Side-chain requirements of a nanobody against a Lentibacillus DUF2624 protein

A tyrosine on a helix near the target's C-terminus is a focal point of the binding site, meeting both CDR1 and CDR3 of the starting nanobody. The target is a DUF2624 domain-containing protein from Lentibacillus, or possibly one domain of it, and the site is largely helical. All structures and outcomes described here are computed from models of the interface, and none is measured.

Target sequence: MNDILKTIMMGKLKSLSEKELMGYARQYGFNLTQQEAQDMIAYIKQNQVDPFSEQGRTILFNDLASITDRQTAQKAERLFREIIKTYGIDHMF

Starting nanobody: EVQLVESGGGLVQPGGSLRLSCAASGRSFSFAIMGWYRQAPGKGRELVAGIFSDSNITGYADSVKGRFTISRDNAKNTLYLQMNSLRPEDTAVYYCAFSPVGRVGGSIRGFIYWGQGTLVTVSS

Backbone model:
Amino acid sequence: MNDILKTIMMGKLKSLSEKELMGYARQYGFNLTQQEAQDMIAYIKQNQVDPFSEQGRTILFNDLASITDRQTAQKAERLFREIIKTYGIDHMF
Amino acid sequence: EVQLVESGGGLVQPGGSLRLSCAASGRSFSFAIMGWYRQAPGKGRELVAGIFSDSNITGYADSVKGRFTISRDNAKNTLYLQMNSLRPEDTAVYYCAFSPVGRVGGSIRGFIYWGQGTLVTVSS
Repeated sequence: MNDILKTIMMGKLKSLSEKELMGYARQYGFNLTQQEAQDMIAYIKQNQVDPFSEQGRTILFNDLASITDRQTAQKAERLFREIIKTYGIDHMF
Repeated sequence: EVQLVESGGGLVQPGGSLRLSCAASGRSFSFAIMGWYRQAPGKGRELVAGIFSDSNITGYADSVKGRFTISRDNAKNTLYLQMNSLRPEDTAVYYCAFSPVGRVGGSIRGFIYWGQGTLVTVSS
């Protein structure tokens, strides 16, 4: 079950455009500058991110905090935890 | 609130085709995965195909890959499953699901909405 959802989510993450990221930021209440969005997209494309494990999320959101700030990264992490919970795609099913 | 209504199920011979539809109504979300699940008698419900609500990123179970195609028409708020080369093993109740994650009252919350299901029987 969850491999299909993980594949879809990874596809979305790797194909994420600056425009999409800025749109999601507005929708979910994040304040991102255009430069921050560009840097986040570059980071995601240049690194092997694993947002579906606790360890992978820790690395990812610590690095995103360096690009933006800790408050923004914490909000993004809460969003991603809710996504994982909603779709039931963590490792411990 | 979101309501989902499936249609298009029926009896078909092996090798045949059916197109399932799922009309969605109510509240709109931009970040969501929409999907077709199926439940055969005596088995659990399994995801067979998924698609994002705002992109063409799709995923399929190995058992249907190459035979089933998920798609959507945003103007009609309708999700489709084109099922070709049907096999007796595809016999199941097929459910549409809409799984948004949205901002509700300042909180981020996920939801899963289900349709009532539509029966597909593949038999000689």

Numbering is sequential along each chain, with no antibody scheme applied. Mutations always belong to the binder. Each variant is built on and compared with the reference, the best design up to that point.

1. Taken together, F52Y and S99R are predicted to disfavor binding strongly. In the reference, F52 of CDR2 rests against target I8, M9 and K12, while S99 of CDR3 touches target Y87 and forms a backbone hydrogen bond with it. The variant cannot be placed reliably on the target. Arginine may be too long for position 99, but the two effects cannot be separated.

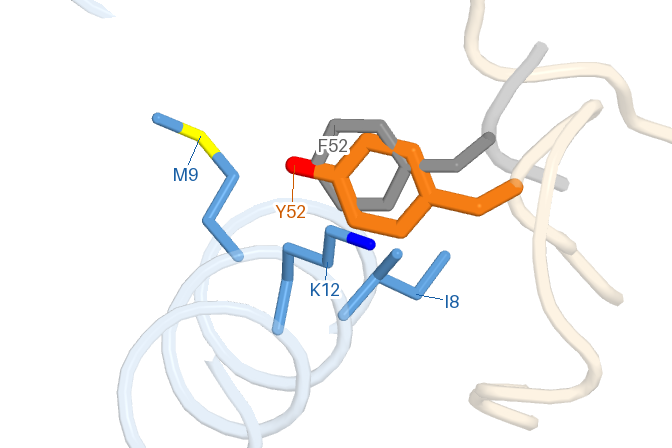
F52Y beside target I8, M9 and K12, with the old side chain in gray, the new one in orange and target residues in blue. Only one of the repeated predictions is pictured each time, with dashes for its possible hydrogen bonds; the text follows the consensus of the predictions, so the two can differ.

2. Binding after F111Y is predicted to remain comparable. Both rings at this CDR3 position only graze target T86, so the added hydroxyl seems to have little to act on. The starting design remains the reference.

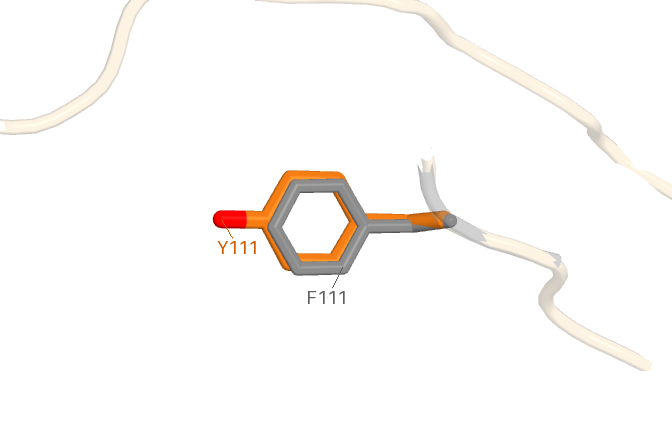
F111Y, with no target residue near enough to be drawn.

3. When introduced into this binder, S55G and G110N are predicted to impair binding severely. Position 55 in CDR2 loses a marginal contact with target K12, and position 110 in CDR3 exchanges a backbone hydrogen bond to target E82 for contact with T86. Binder D54 also loses its hydrogen bond to target Y24 and approaches the like-charged E20. Adding one glycine and removing another may reshape both loops.

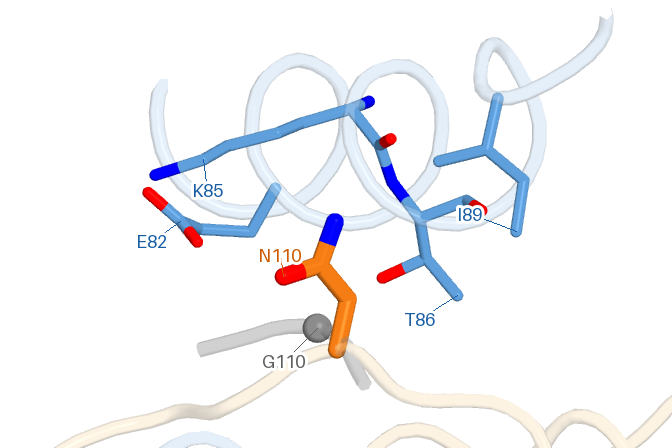
G110N with target E82, K85, T86 and I89.

4. Under F52E and S99T, the interface is expected to become stronger. E52 gives up contact with target M9 but keeps I8 and forms a salt bridge with K12, which binder D54 no longer does. T99 retains the backbone hydrogen bond to target Y87 and adds a second hydrogen bond. In CDR1, F31 leaves target M9 and Y24 and gains a backbone hydrogen bond to Y28. Charge pairing and a snugger fit at Y87 could each contribute. This variant becomes the reference.

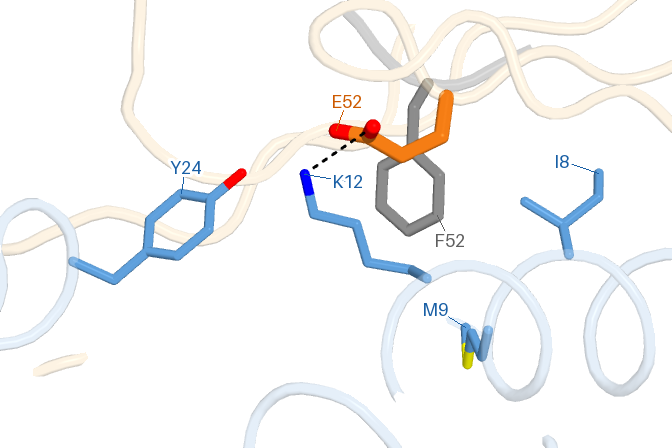
F52E with target I8, M9, K12 and Y24.

5. Taken on its own, I33W is predicted to disfavor binding strongly. I33 of CDR1 nestles among target L5, I8, M9 and Y87, with a backbone hydrogen bond to the last. Tryptophan keeps only the packing with L5 and Y87, and binder F31 loses Y87. The indole is probably too large for this hydrophobic recess.

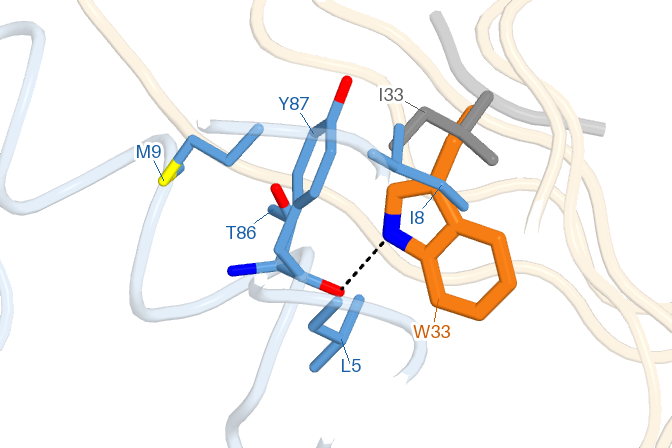
I33W among target L5, I8, M9, T86 and Y87.

6. After R103Y and S107R, both in CDR3, predicted binding stays about the same. Y103 extends the arginine's contact with target Y28 to Q27 and G29, but binder I108 loses Y28, which may offset the gain. Neither side chain at 107 engages the target consistently. The reference is unchanged.

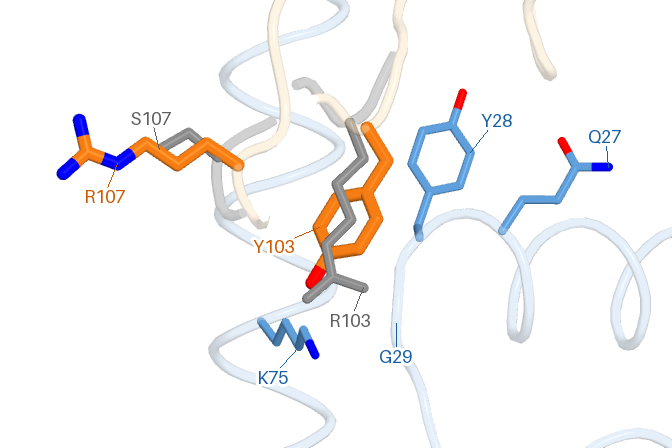
R103Y and S107R with target Q27, Y28, G29 and K75.

7. Introduced together into CDR3, P100I, R103K and F111K are predicted to impair binding. Locally little changes: K103 still meets target Y28, and positions 100 and 111 still skim T86. In CDR1, however, S30 loses packing with target Q27 and Y28, and F31 loses its hydrogen bond to Y28. The mutated residues may therefore help position the loops, though none can be singled out.

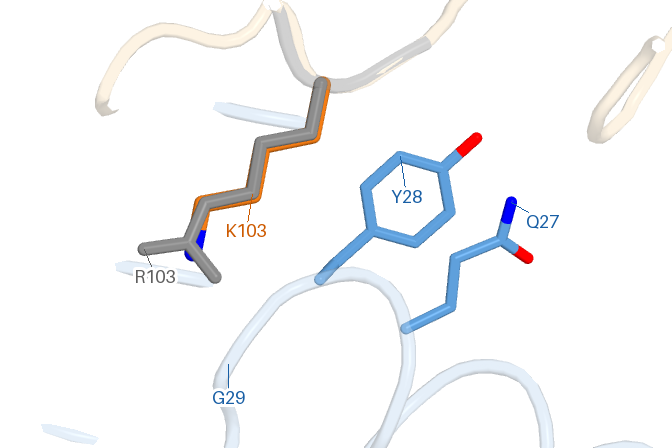
R103K beside target Q27, Y28 and G29.

8. Under S30N and F31M, the modelled interface becomes weaker. S30 lies against target Y24, Q27 and Y28 and hydrogen-bonds to Q27, whereas N30 merely touches Q27. M31 contacts target Y24 and Y28 in place of I83 and Y87, and lacks the backbone hydrogen bond to Y28. A small hydroxyl residue followed by a rigid ring seems to suit this tyrosine-rich surface better.

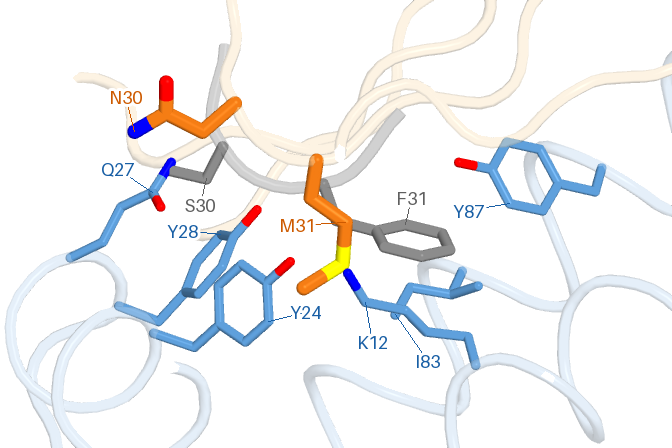
S30N and F31M with target K12, Y24, Q27, Y28, I83 and Y87.

9. As a set, I33Q, I57V and T99D appear to disfavor binding heavily in the prediction. No dependable binding mode emerges, so only the former contacts can be read. Glutamine would bring an amide among target L5, I8 and M9, and aspartate a charge against Y87. Valine shortens a CDR2 side chain that spans target I8, G11 and K12. Any of these could be costly.

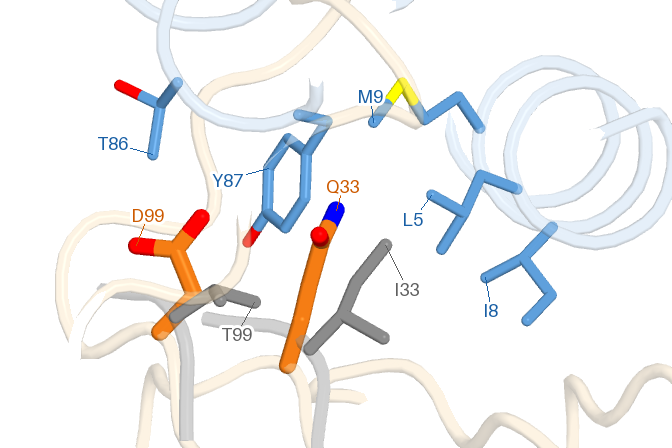
I33Q and T99D, overlaid on the reference pose, with target L5, I8, M9, T86 and Y87.

10. Binding after G59V and I108Y is predicted to deteriorate sharply. G59 of CDR2 sits at the edge of contact with target I4 and I8, and I108 fits against target Y28, L79 and E82. Both mutations add bulk, so crowding is plausible, but the variant's position on the target is too uncertain to confirm it.

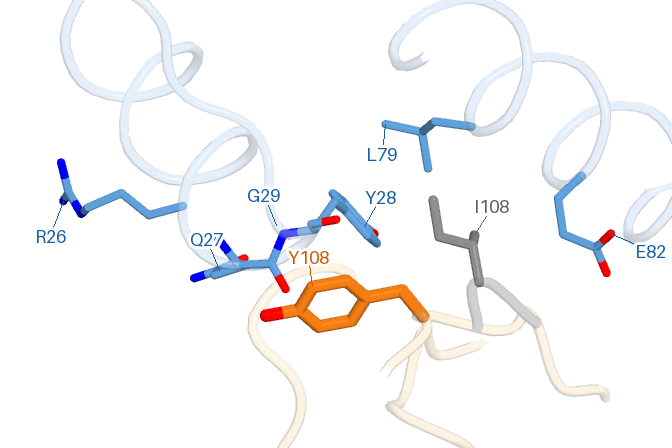
I108Y, overlaid on the reference pose, with target residues including Y28, L79 and E82.

11. When introduced into this binder, V101I, S107R and I108V are predicted to improve binding. I101 of CDR3 keeps the valine's backbone hydrogen bond to target Y28 and its contacts with I83 and T86, and adds packing against Y28 and Y87. V108 preserves the contacts with target Y28, L79 and E82, while R107 has no lasting partner. The extra carbon at 101 may fill space between the tyrosines, although this variant does not isolate it. All three mutations enter the reference.

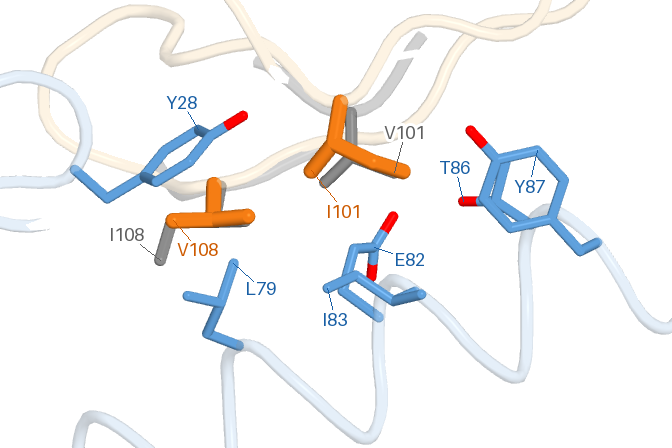
V101I and I108V with target Y28, L79, E82, I83, T86 and Y87.

12. Under G50F and E52W, both in CDR2, the interface is expected to become much weaker. F50 presses on target I8, and W52 spreads over I8, M9, K12 and Y87, hydrogen-bonding to the I8 backbone. The salt bridge with K12 passes back to binder D54. Meanwhile, F31 loses target Y87 and its hydrogen bond to Y28, and I33 loses target L5. The large rings seem to win their contacts by displacing CDR1.

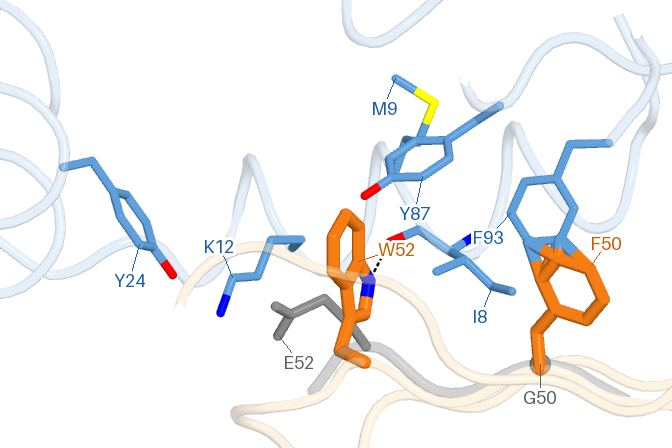
G50F and E52W with target I8, M9, K12, Y24, Y87 and F93.

13. Taken together, D54G and I112E are predicted to disfavor binding. Glycine removes the hydrogen bond from CDR2 to target Y24, and glutamate abandons the contact between I112 of CDR3 and target F93. Binder I101 also loses target Y87. Either mutation could account for the decline.

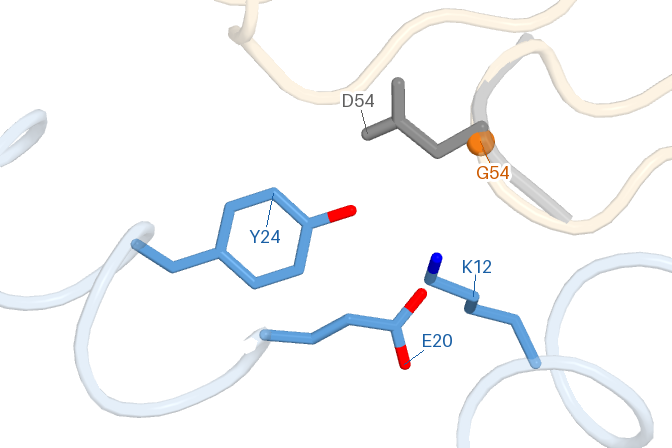
D54G near target K12, E20 and Y24.

14. Binding after I112E alone is predicted to deteriorate. The contact with target F93 disappears and nothing replaces it. A carboxylate is a poor partner for a phenyl ring, and the nearby target D90 may repel it. This mutation could thus explain the previous result, leaving the cost of D54G unresolved.

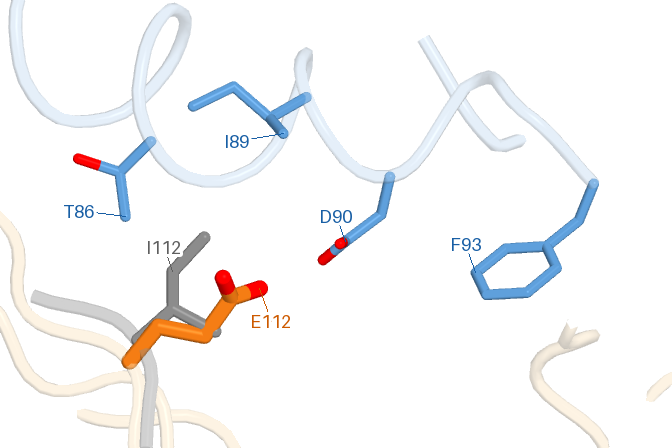
I112E with target T86, I89, D90 and F93.

15. Introduced together, T99H, R103Y and I112E are predicted to impair binding severely. H99 keeps the threonine's contacts with target Y87, Y103 touches target Y28 and G29, and E112 again leaves target F93. Binder F31 loses its hydrogen bond to target Y28, and V108 its packing there. The decline exceeds that from I112E alone, perhaps because histidine is too bulky at 99.

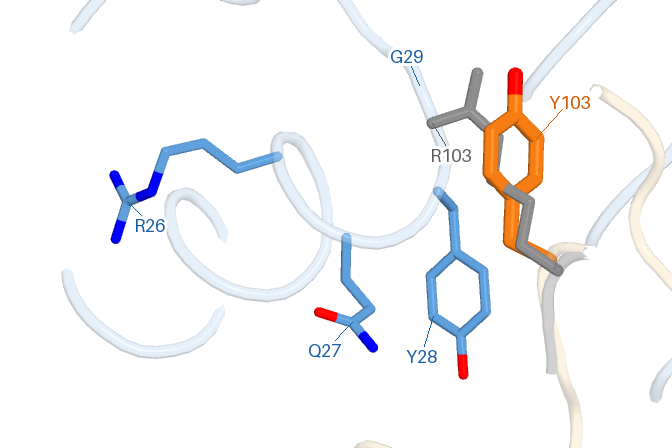
R103Y beside target R26, Q27, Y28 and G29.

16. Under R103Y alone, the modelled interface is neither stronger nor weaker. Tyrosine covers target Q27, Y28 and G29, while binder V108 loses Y28, much as in variant 6. This neutrality points to T99H, or the combination, as the added burden in variant 15. The reference keeps R103.

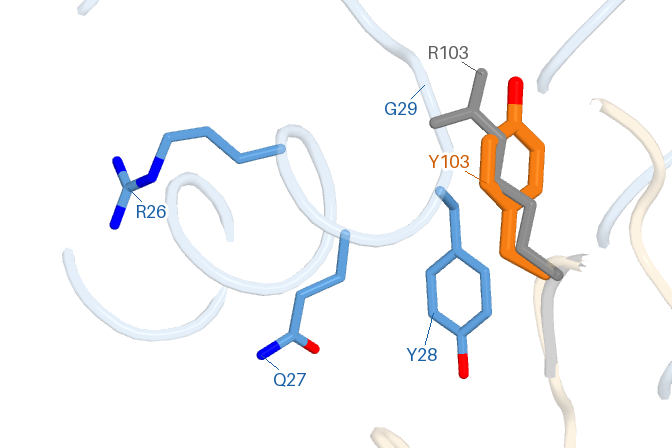
R103Y as a single mutation, with target R26, Q27, Y28 and G29.

17. Taken on its own, S53V is predicted to favor binding. Neither serine nor valine at this CDR2 position contacts the target consistently, and the only change is that binder E52 loses target I8. The contacts do not explain the gain, although valine might steady the loop. This variant becomes the reference.

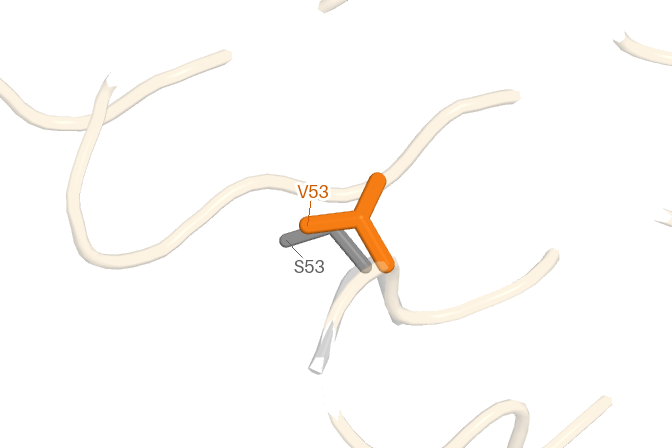
S53V, with no target residue near enough to be drawn.

18. Binding after I101T is predicted to deteriorate sharply. Threonine hydrogen-bonds to target Y28 but gives up the isoleucine's packing against Y28, I83, T86 and Y87. Binder G110 also loses its hydrogen bond to target E82. This pocket appears to need hydrocarbon bulk that a hydroxyl cannot replace.

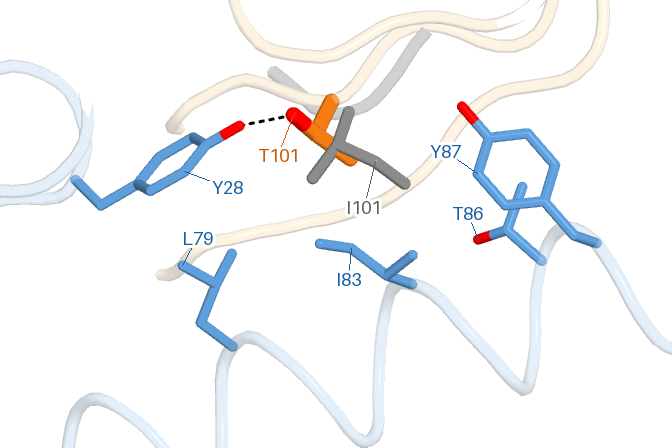
I101T among target Y28, L79, I83, T86 and Y87.

19. When introduced into this binder, S30D and I101V are predicted to impair binding severely. D30 still touches target Y24 and Q27 but loses Y28 and the hydrogen bond to Q27. V101 keeps its backbone hydrogen bond and target I83 and T86, yet no longer packs against Y28 or Y87. Both mutations thin the contact around Y28, and their shares are unknown.

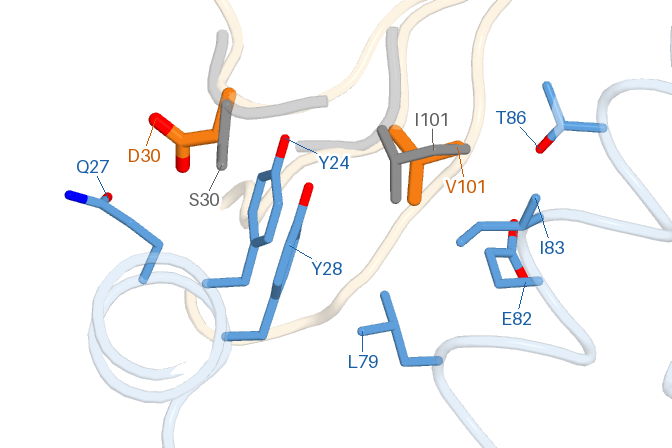
S30D and I101V with target residues including Y24, Q27, Y28, I83 and T86.

The best design overall is variant 17, which carries F52E, S53V, S99T, V101I, S107R and I108V. Its interface is modelled with confidence, and its predicted binding is far better than that of the starting design.

Final nanobody: EVQLVESGGGLVQPGGSLRLSCAASGRSFSFAIMGWYRQAPGKGRELVAGIEVDSNITGYADSVKGRFTISRDNAKNTLYLQMNSLRPEDTAVYYCAFTPIGRVGGRVRGFIYWGQGTLVTVSS

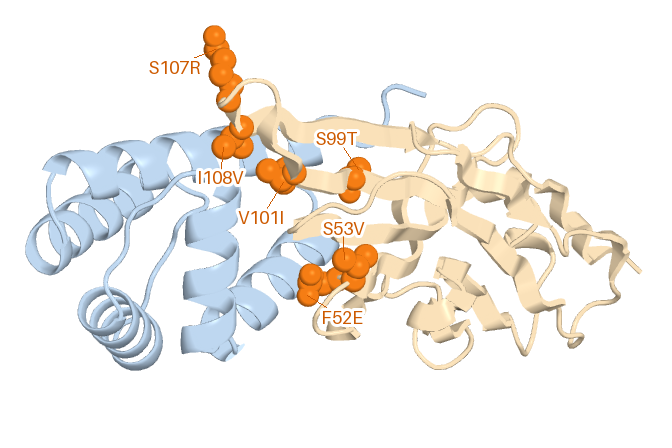
The final complex, with the target in pale blue, the binder in pale orange and side chains that differ from the start as orange spheres.

For this target, the predictions favor close-fitting hydrophobic side chains around its Y87 and Y28. Isoleucine at binder position 33 serves the recess formed by target L5, I8, M9 and Y87, and isoleucine at 101 bridges the two tyrosines, I83 and T86. These have the clearest support, since a single mutation at either is very costly. With less certainty, the models favor serine at 30, phenylalanine at 31, threonine at 99, a compact aliphatic residue at 108 and glycine at 110, which maintain contact with target Q27, Y28, E82 and Y87.

In CDR2, the favored arrangement pairs an acid at 52 with target K12, sets D54 against target Y24 and I57 against target I8, and places valine at 53. Framework L47 covers target I4 and L5, while Y37 and W114 meet target D90 and F93. Binder positions 103, 107 and 111 appear to accept some substitution.

The predictions argue against tryptophan at 33, a small polar residue at 101 and an acid at 112. Added bulk at 50, 52, 59, 99 or 108 is also suspect, although it appears only in combined variants. Extra contacts seem to offer little when they displace the residues already fitted around the target's tyrosines.